The target was a bacterial MaoC-like domain-containing protein.

Target sequence: MQFIAWGGIVAGIASFRFSDLSEGQEFAFDVAIRAEDIDTYARVSGDVSPLHMDAAFAKQRGFRGRVAHGGLLGAYISRMVGVHCPGQNALLQALDLKFLKPFYEGDTAHVTAQVDMLSAATQVMVLKVQITDASTGQVHVRGKAQVGFTRSIGE

Starting nanobody, numbered sequentially along the chain: QVQLQESGGGLVMTGGSLRLSCAVSGRTKILNVLAWFRQAPGKEREFVSGMILHDGSTYSADSVKDRFTISRDKTKNTVYLQMNSLKPEDTAVYYCAAPTRLSADLQLLLRSKWYWGQGTQVTVSS

Folding the sequences together gives this model.
Amino acid sequence: MQFIAWGGIVAGIASFRFSDLSEGQEFAFDVAIRAEDIDTYARVSGDVSPLHMDAAFAKQRGFRGRVAHGGLLGAYISRMVGVHCPGQNALLQALDLKFLKPFYEGDTAHVTAQVDMLSAATQVMVLKVQITDASTGQVHVRGKAQVGFTRSIGE
Amino acid sequence: QVQLQESGGGLVMTGGSLRLSCAVSGRTKILNVLAWFRQAPGKEREFVSGMILHDGSTYSADSVKDRFTISRDKTKNTVYLQMNSLKPEDTAVYYCAAPTRLSADLQLLLRSKWYWGQGTQVTVSS
Repeated sequence: MQFIAWGGIVAGIASFRFSDLSEGQEFAFDVAIRAEDIDTYARVSGDVSPLHMDAAFAKQRGFRGRVAHGGLLGAYISRMVGVHCPGQNALLQALDLKFLKPFYEGDTAHVTAQVDMLSAATQVMVLKVQITDASTGQVHVRGKAQVGFTRSIGE
Repeated sequence: QVQLQESGGGLVMTGGSLRLSCAVSGRTKILNVLAWFRQAPGKEREFVSGMILHDGSTYSADSVKDRFTISRDKTKNTVYLQMNSLKPEDTAVYYCAAPTRLSADLQLLLRSKWYWGQGTQVTVSS
């Protein structure tokens, strides 16, 4: 009970300032990839390609079933940046991802970030990011996010 | 990587006070959170108090929040647990611990690797 409540305090939207961060700090969350998430991403993005929407089509092409959009996986990196590290002060400036293996509906994605570089002159952070399959531990996505920091006017 | 070493345990009478120390060494700047846990004989390890290192905010278990205070000395890389008004039910081995990754998901946080100290015994006699 008490550890859960303390975890809830840590689980809010983070507010790291640039000066609060150090190289090597790590952050993680899990997300279950549901059919409805793929459907919602297709609706929002317009990417209705049958690789994502039609399991029979995907299976004919050698995939296990409906393939999650690479863009949806990028959205999980956006969550890492905007919620966890650095959180509310974040401005995502660049995202470079390599998609090494597909994710499917029903998979659980383990999303991680590590502070790779901090530039005091520019107030820019680079995160090394990965998305691994929670069941196998294999890396399916890796890359980097370049993150700037915003401030309230008058601070 | 990161090493944690507790000290300051001992025997104390009911109503007394102790201050536990956790010396942190190694790659200390990678840590986000430091916490104290305790384990009494025959019981599961339980959370006592924790600190978010970048802003100094703290949270303590309800059973100790009015009596225990967590604090930090950045110059010595040391975190303290001030324990006042000690009771026999506070008797336990106290551990300093830090998760390797910060996670909003409690199950993921619990399953993640933690750095643990060796523990220090606190015994409160009546």

All structures and effects on binding described here came from computation, not from experimental measurement.

The first design combined His54Tyr and Tyr59Trp in the nanobody's CDR2, and the modelled interaction got stronger. His54 had rested against the target's Phe16 and Asp20. Tyrosine kept that packing, extended it to Ser15 and formed a hydrogen bond with the Ser15 backbone. At binder position 59, tyrosine had lain against the target's Ile9, while the broader tryptophan also reached Ala5 and Val10. Both larger rings plausibly covered more of the target's surface, although their contributions could not be separated. This design became the parent, the sequence on which further mutations were made.

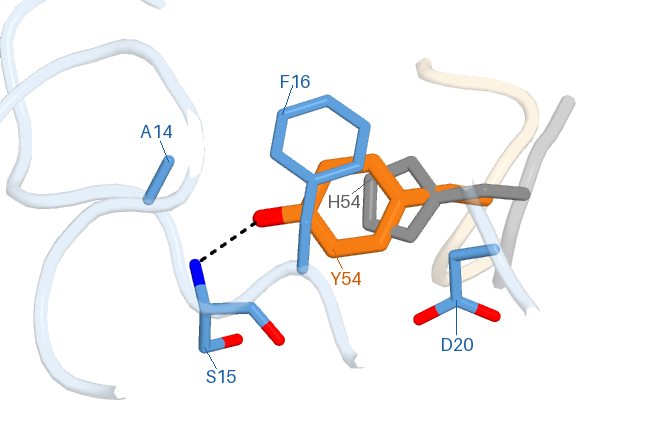
His54Tyr beside the target's Ser15, Phe16 and Asp20, with the old side chain in gray, the new one in orange and target residues in blue. Only one of the repeated predictions is pictured each time, with dashes for its possible hydrogen bonds; the discussion ignores those that don't recur across predictions.

Arg27Ile in CDR1 was paired with Thr100Val in CDR3, a combination expected to hurt binding severely. In the parent, Arg27 had only grazed the target's Glu23 and Gly24, and Thr100 had brushed Glu26. The mutant could not be placed reliably on the target. Both mutations put hydrophobic side chains where polar ones had faced acidic residues, which may have been unfavorable, but such light contacts hardly accounted for so large a loss.

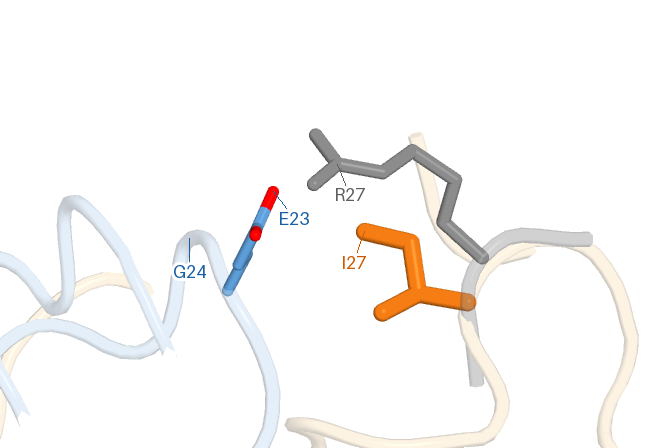
Arg27Ile near the target's Glu23 and Gly24, with the variant laid onto the parent's pose.

With Tyr54Arg in CDR2 and Leu106Gly in CDR3, the modelled interaction became much weaker. Arg54 still met the target's Phe16, but lost tyrosine's hydrogen bond and its packing with Ser15 and Asp20, and it formed no salt bridge with that aspartate. Leu106 had nestled against the target's Phe3 and Trp6, whereas glycine made only faint contact with Phe3. A potentially repulsive approach between the binder's Asp105 and the target's Asp30 disappeared, but any relief was apparently outweighed by the losses.

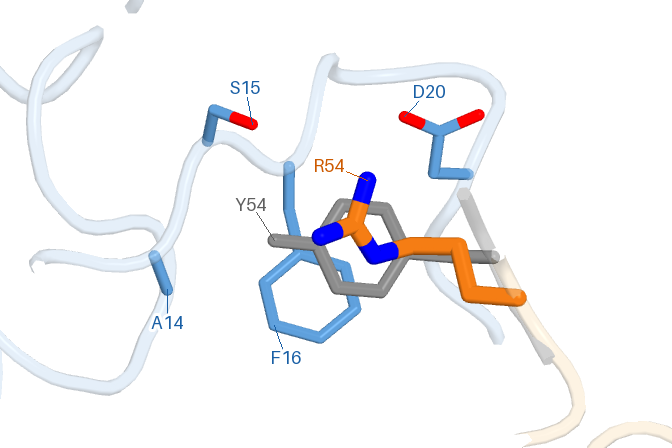
Tyr54Arg with the target's Ser15, Phe16 and Asp20.

The single CDR1 mutation Lys29Leu was expected to hurt a great deal. Lys29 had sat at the edge of the interface, in light contact with the target's Ser22 and Gln25, yet the leucine variant had no dependable modelled arrangement. A flexible, charged side chain may have suited these polar surroundings better, or helped maintain the shape of CDR1. The contacts alone left the size of the effect unexplained.

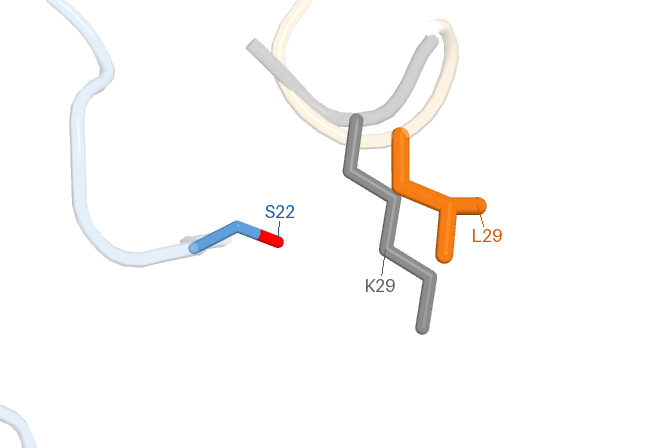
Lys29Leu near the target's Ser22, with the variant superimposed on the parent's pose.

Tyr54Gly removed the CDR2 ring altogether and made the modelled interaction weaker. The hydrogen bond to the target's Ser15 and the packing with Ser15 and Phe16 vanished, leaving only a glancing contact with Asp20. Elsewhere, the binder's Leu31 gained a backbone hydrogen bond to the target's Gln25, and the binder's Asn32 settled against the same residue, but these gains did not compensate. Made alone, this mutation indicated that the tyrosine side chain itself contributed.

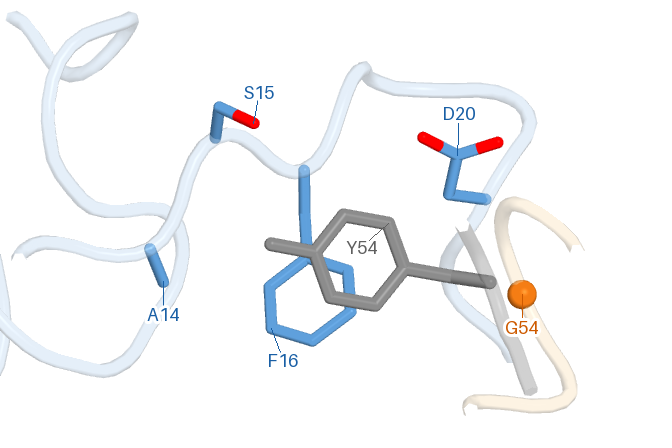
Tyr54Gly beside the target's Ser15, Phe16 and Asp20.

Leu106Val in CDR3 left the modelled interaction essentially unchanged. The shorter valine stayed against the target's Phe3 but no longer reached Trp6. A smaller hydrophobic side chain was evidently adequate here, and leucine's contact with Trp6 seemed dispensable. The parent kept its leucine.

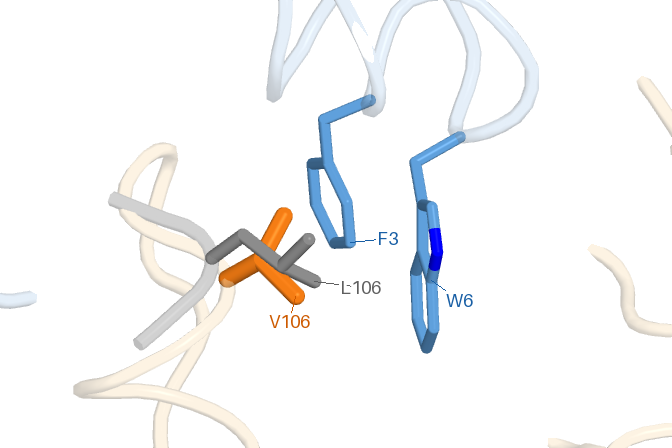
Leu106Val next to the target's Phe3 and Trp6.

The next design carried Ile30Met in CDR1 and Leu109Arg in CDR3, and its modelled interaction was far weaker. Ile30 had lain over the target's Gly24, at the start of a strand, and Leu109 against the target's Trp6. No trustworthy complex emerged for the mutant. Methionine traded a compact, branched shape for a flexible chain, while arginine added length and charge, and either could have disturbed the fit.

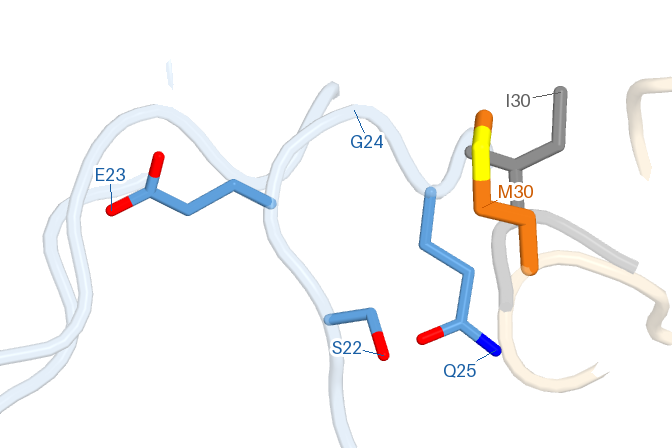
Ile30Met alongside target residues Ser22 to Gln25.

Tyr54Ala in CDR2, together with Leu109Ile in CDR3, was expected to hurt substantially. Alanine lacked the ring and hydroxyl with which tyrosine had engaged the target's Ser15, Phe16 and Asp20. Isoleucine moved the side chain's branch closer to the backbone at a position that had touched the target's Trp6. The binding geometry became uncertain, so new contacts could not be assessed, nor the loss assigned to one mutation.

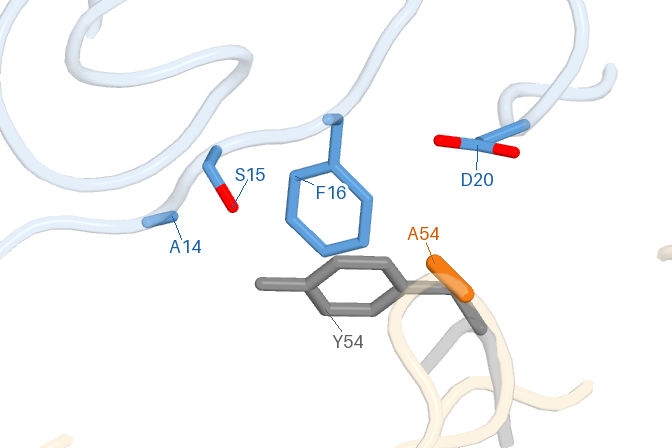
Tyr54Ala with the target's Ser15, Phe16 and Asp20.

Trp59Ile in CDR2 and Ser103Leu in CDR3 together made the modelled interaction much weaker. Trp59 had spread across the target's Ala5, Ile9 and Val10, a hydrophobic patch that isoleucine would probably cover less fully. Ser103 had formed a hydrogen bond with the backbone of the target's Ala28, and leucine brought nonpolar bulk to that spot. Both were plausible costs, but the mutant had no reliable placement in which to examine them.

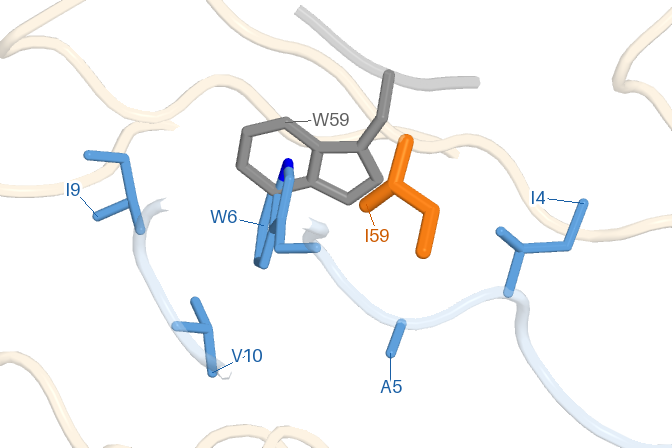
Trp59Ile near the target's Ala5, Trp6, Ile9 and Val10.

Tyr54Ile, made alone in CDR2, was expected to hurt badly. The tyrosine's ring and its hydrogen bond to the target's Ser15 were gone, and the complex could no longer be modelled with confidence. Hydrophobic bulk was therefore not enough at this position. Because glycine had done less harm, lost contacts could not be the whole explanation; isoleucine's branching near the backbone may also have suited the loop poorly.

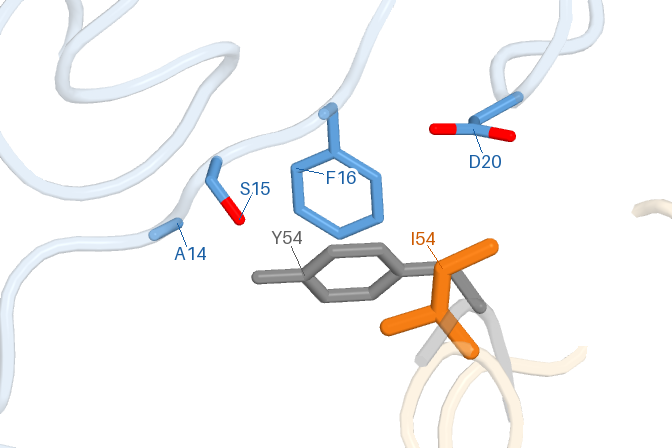
Tyr54Ile facing the target's Ser15, Phe16 and Asp20.

When Leu109Gln was introduced into CDR3, the modelled interaction got much stronger. Glutamine lay against the target's Trp6, as leucine had. The visible difference was earlier in the loop, where the binder's Ser103 gave up its hydrogen bond to the target's Ala28 and the binder's Ala104 paired with Ala28 backbone to backbone. A neutral, polar side chain at position 109 may have let CDR3 align better with the target strand, something the local contact did not explain. This design became the new parent.

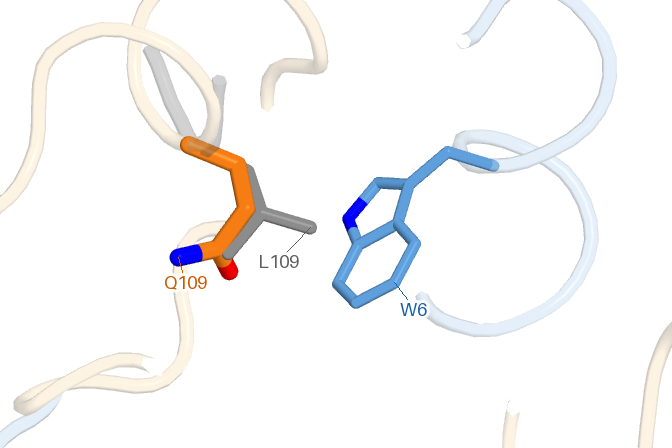
Leu109Gln beside the target's Trp6.

Asn32Ser in CDR1 with Tyr54Phe in CDR2 greatly weakened the modelled interaction. Asn32 had made hydrogen bonds to the target's Gln25 and the Glu26 backbone while resting against Phe27; the shorter serine merely skimmed Gln25. Phe54 still met the target's Phe16 and Asp20 but, lacking the hydroxyl, lost its hold on Ser15. The binder's Phe47 and Leu102 also parted from the target's Trp6 and Val10, respectively. The result suggested that well-placed hydrogen bonds mattered, without showing which mutation cost more.

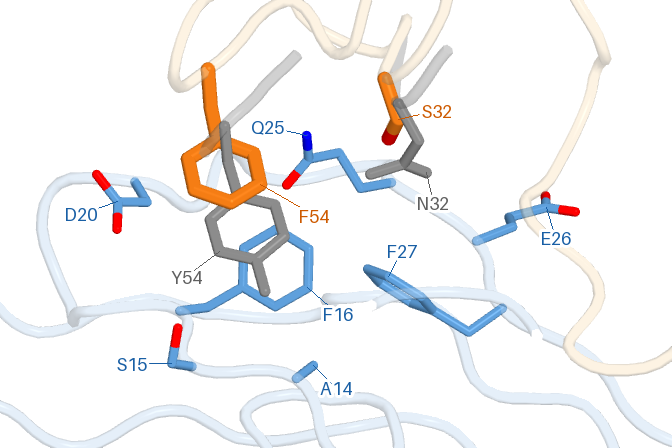
Tyr54Phe and Asn32Ser with the target's Ser15, Phe16, Asp20 and Gln25 to Phe27.

Leu31Phe in CDR1, combined with Trp59Tyr in CDR2, was expected to hurt considerably. In this parent, Leu31 had touched the target's Gln25 only lightly. Trp59 had lain against Ala5, Trp6 and Ile9 of the target and formed a hydrogen bond with the Ala5 backbone. The mutant yielded no credible arrangement. Tyrosine at position 59 had been compatible with the starting complex, so the bulky Phe31 may have contributed, but neither mutation was tested alone.

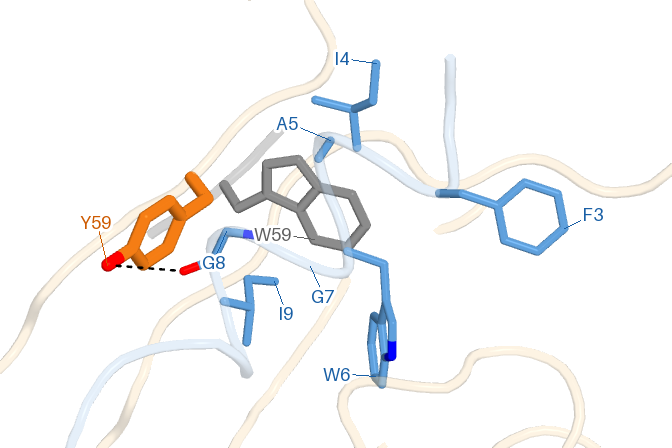
Trp59Tyr beside target residues Phe3 to Ile9.

Two CDR3 mutations, Ala104Leu and Leu106Asn, left the modelled interaction far weaker. Ala104 had paired with the backbone of the target's Ala28 and sat against Phe29. Leucine lost these contacts and met Val10 and the helical His84 instead, suggesting that it was too large to stay beside the strand. Leu106 had contacted the target's Ile4 and Trp6, while the polar asparagine only brushed Trp6 and Val10. The binder's Leu102 also lost the target's Val10, and a new contact between its Trp116 and the target's Met1 did not make up the difference.

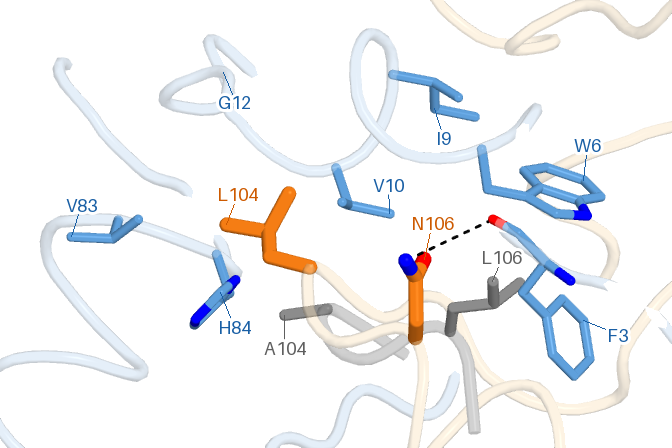
Ala104Leu and Leu106Asn among the target's Phe3, Trp6, Val10 and His84.

Pro99Ser and Thr100Lys, adjacent in CDR3, were expected to help. Neither proline nor serine at position 99 made steady contact with the target. Thr100 had only grazed the target's Glu26, but lysine lay along it, formed a salt bridge with its carboxylate and paired with its backbone. The nanobody shifted, bringing its Arg101 against the target's Ala28, while its Tyr54 and Trp114 lost contact with the target's Asp20 and Trp6, respectively. Charge complementarity was a likely benefit, though removing proline may also have freed the backbone to pair. Both mutations were kept.

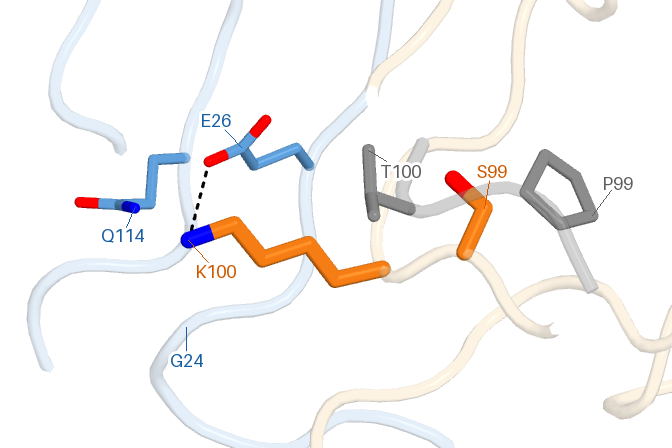
Thr100Lys and Pro99Ser near the target's Gly24, Glu26 and Gln114.

This last design was the best overall, carrying His54Tyr, Tyr59Trp, Pro99Ser, Thr100Lys and Leu109Gln. Its interface was modelled with confidence, and its predicted interaction was much stronger than that of the starting nanobody.

Final sequence: QVQLQESGGGLVMTGGSLRLSCAVSGRTKILNVLAWFRQAPGKEREFVSGMILYDGSTWSADSVKDRFTISRDKTKNTVYLQMNSLKPEDTAVYYCAASKRLSADLQLQLRSKWYWGQGTQVTVSS

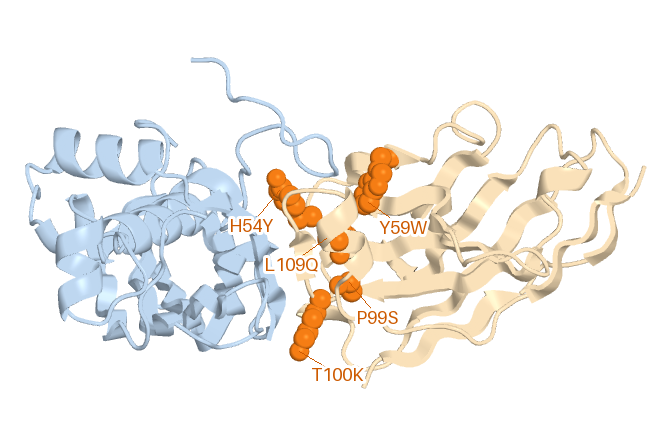
The final complex, with the target in pale blue, the nanobody in pale orange and the side chains that differ from the start as orange spheres.

The predictions favored a binder built around the target strand from Gly24 to Asp30. The binder's Lys100, Leu102 and Ala104 paired with that strand's backbone, with a small side chain apparently preferred at 104. Positively charged side chains at 100 and 101 complemented the target's Glu26, the binder's Asn32 supplied hydrogen bonds to Gln25 and Glu26, and its Leu102 and Leu108 provided hydrophobic packing. In CDR2, the favored residues were tyrosine at 54, for the target's Ser15 and Phe16, and tryptophan at 59, for Ile9. Glutamine was preferred to leucine at binder position 109, while leucine and valine served about equally at 106.

The predictions argued against replacing the binder's Tyr54 with glycine or isoleucine, or its Lys29 with leucine. On the less certain evidence of paired mutations, they also discouraged bulk at binder positions 31, 103 and 104, a shorter side chain at 32, glycine or asparagine at 106, and hydrophobic replacements facing the target's Glu23 and Glu26.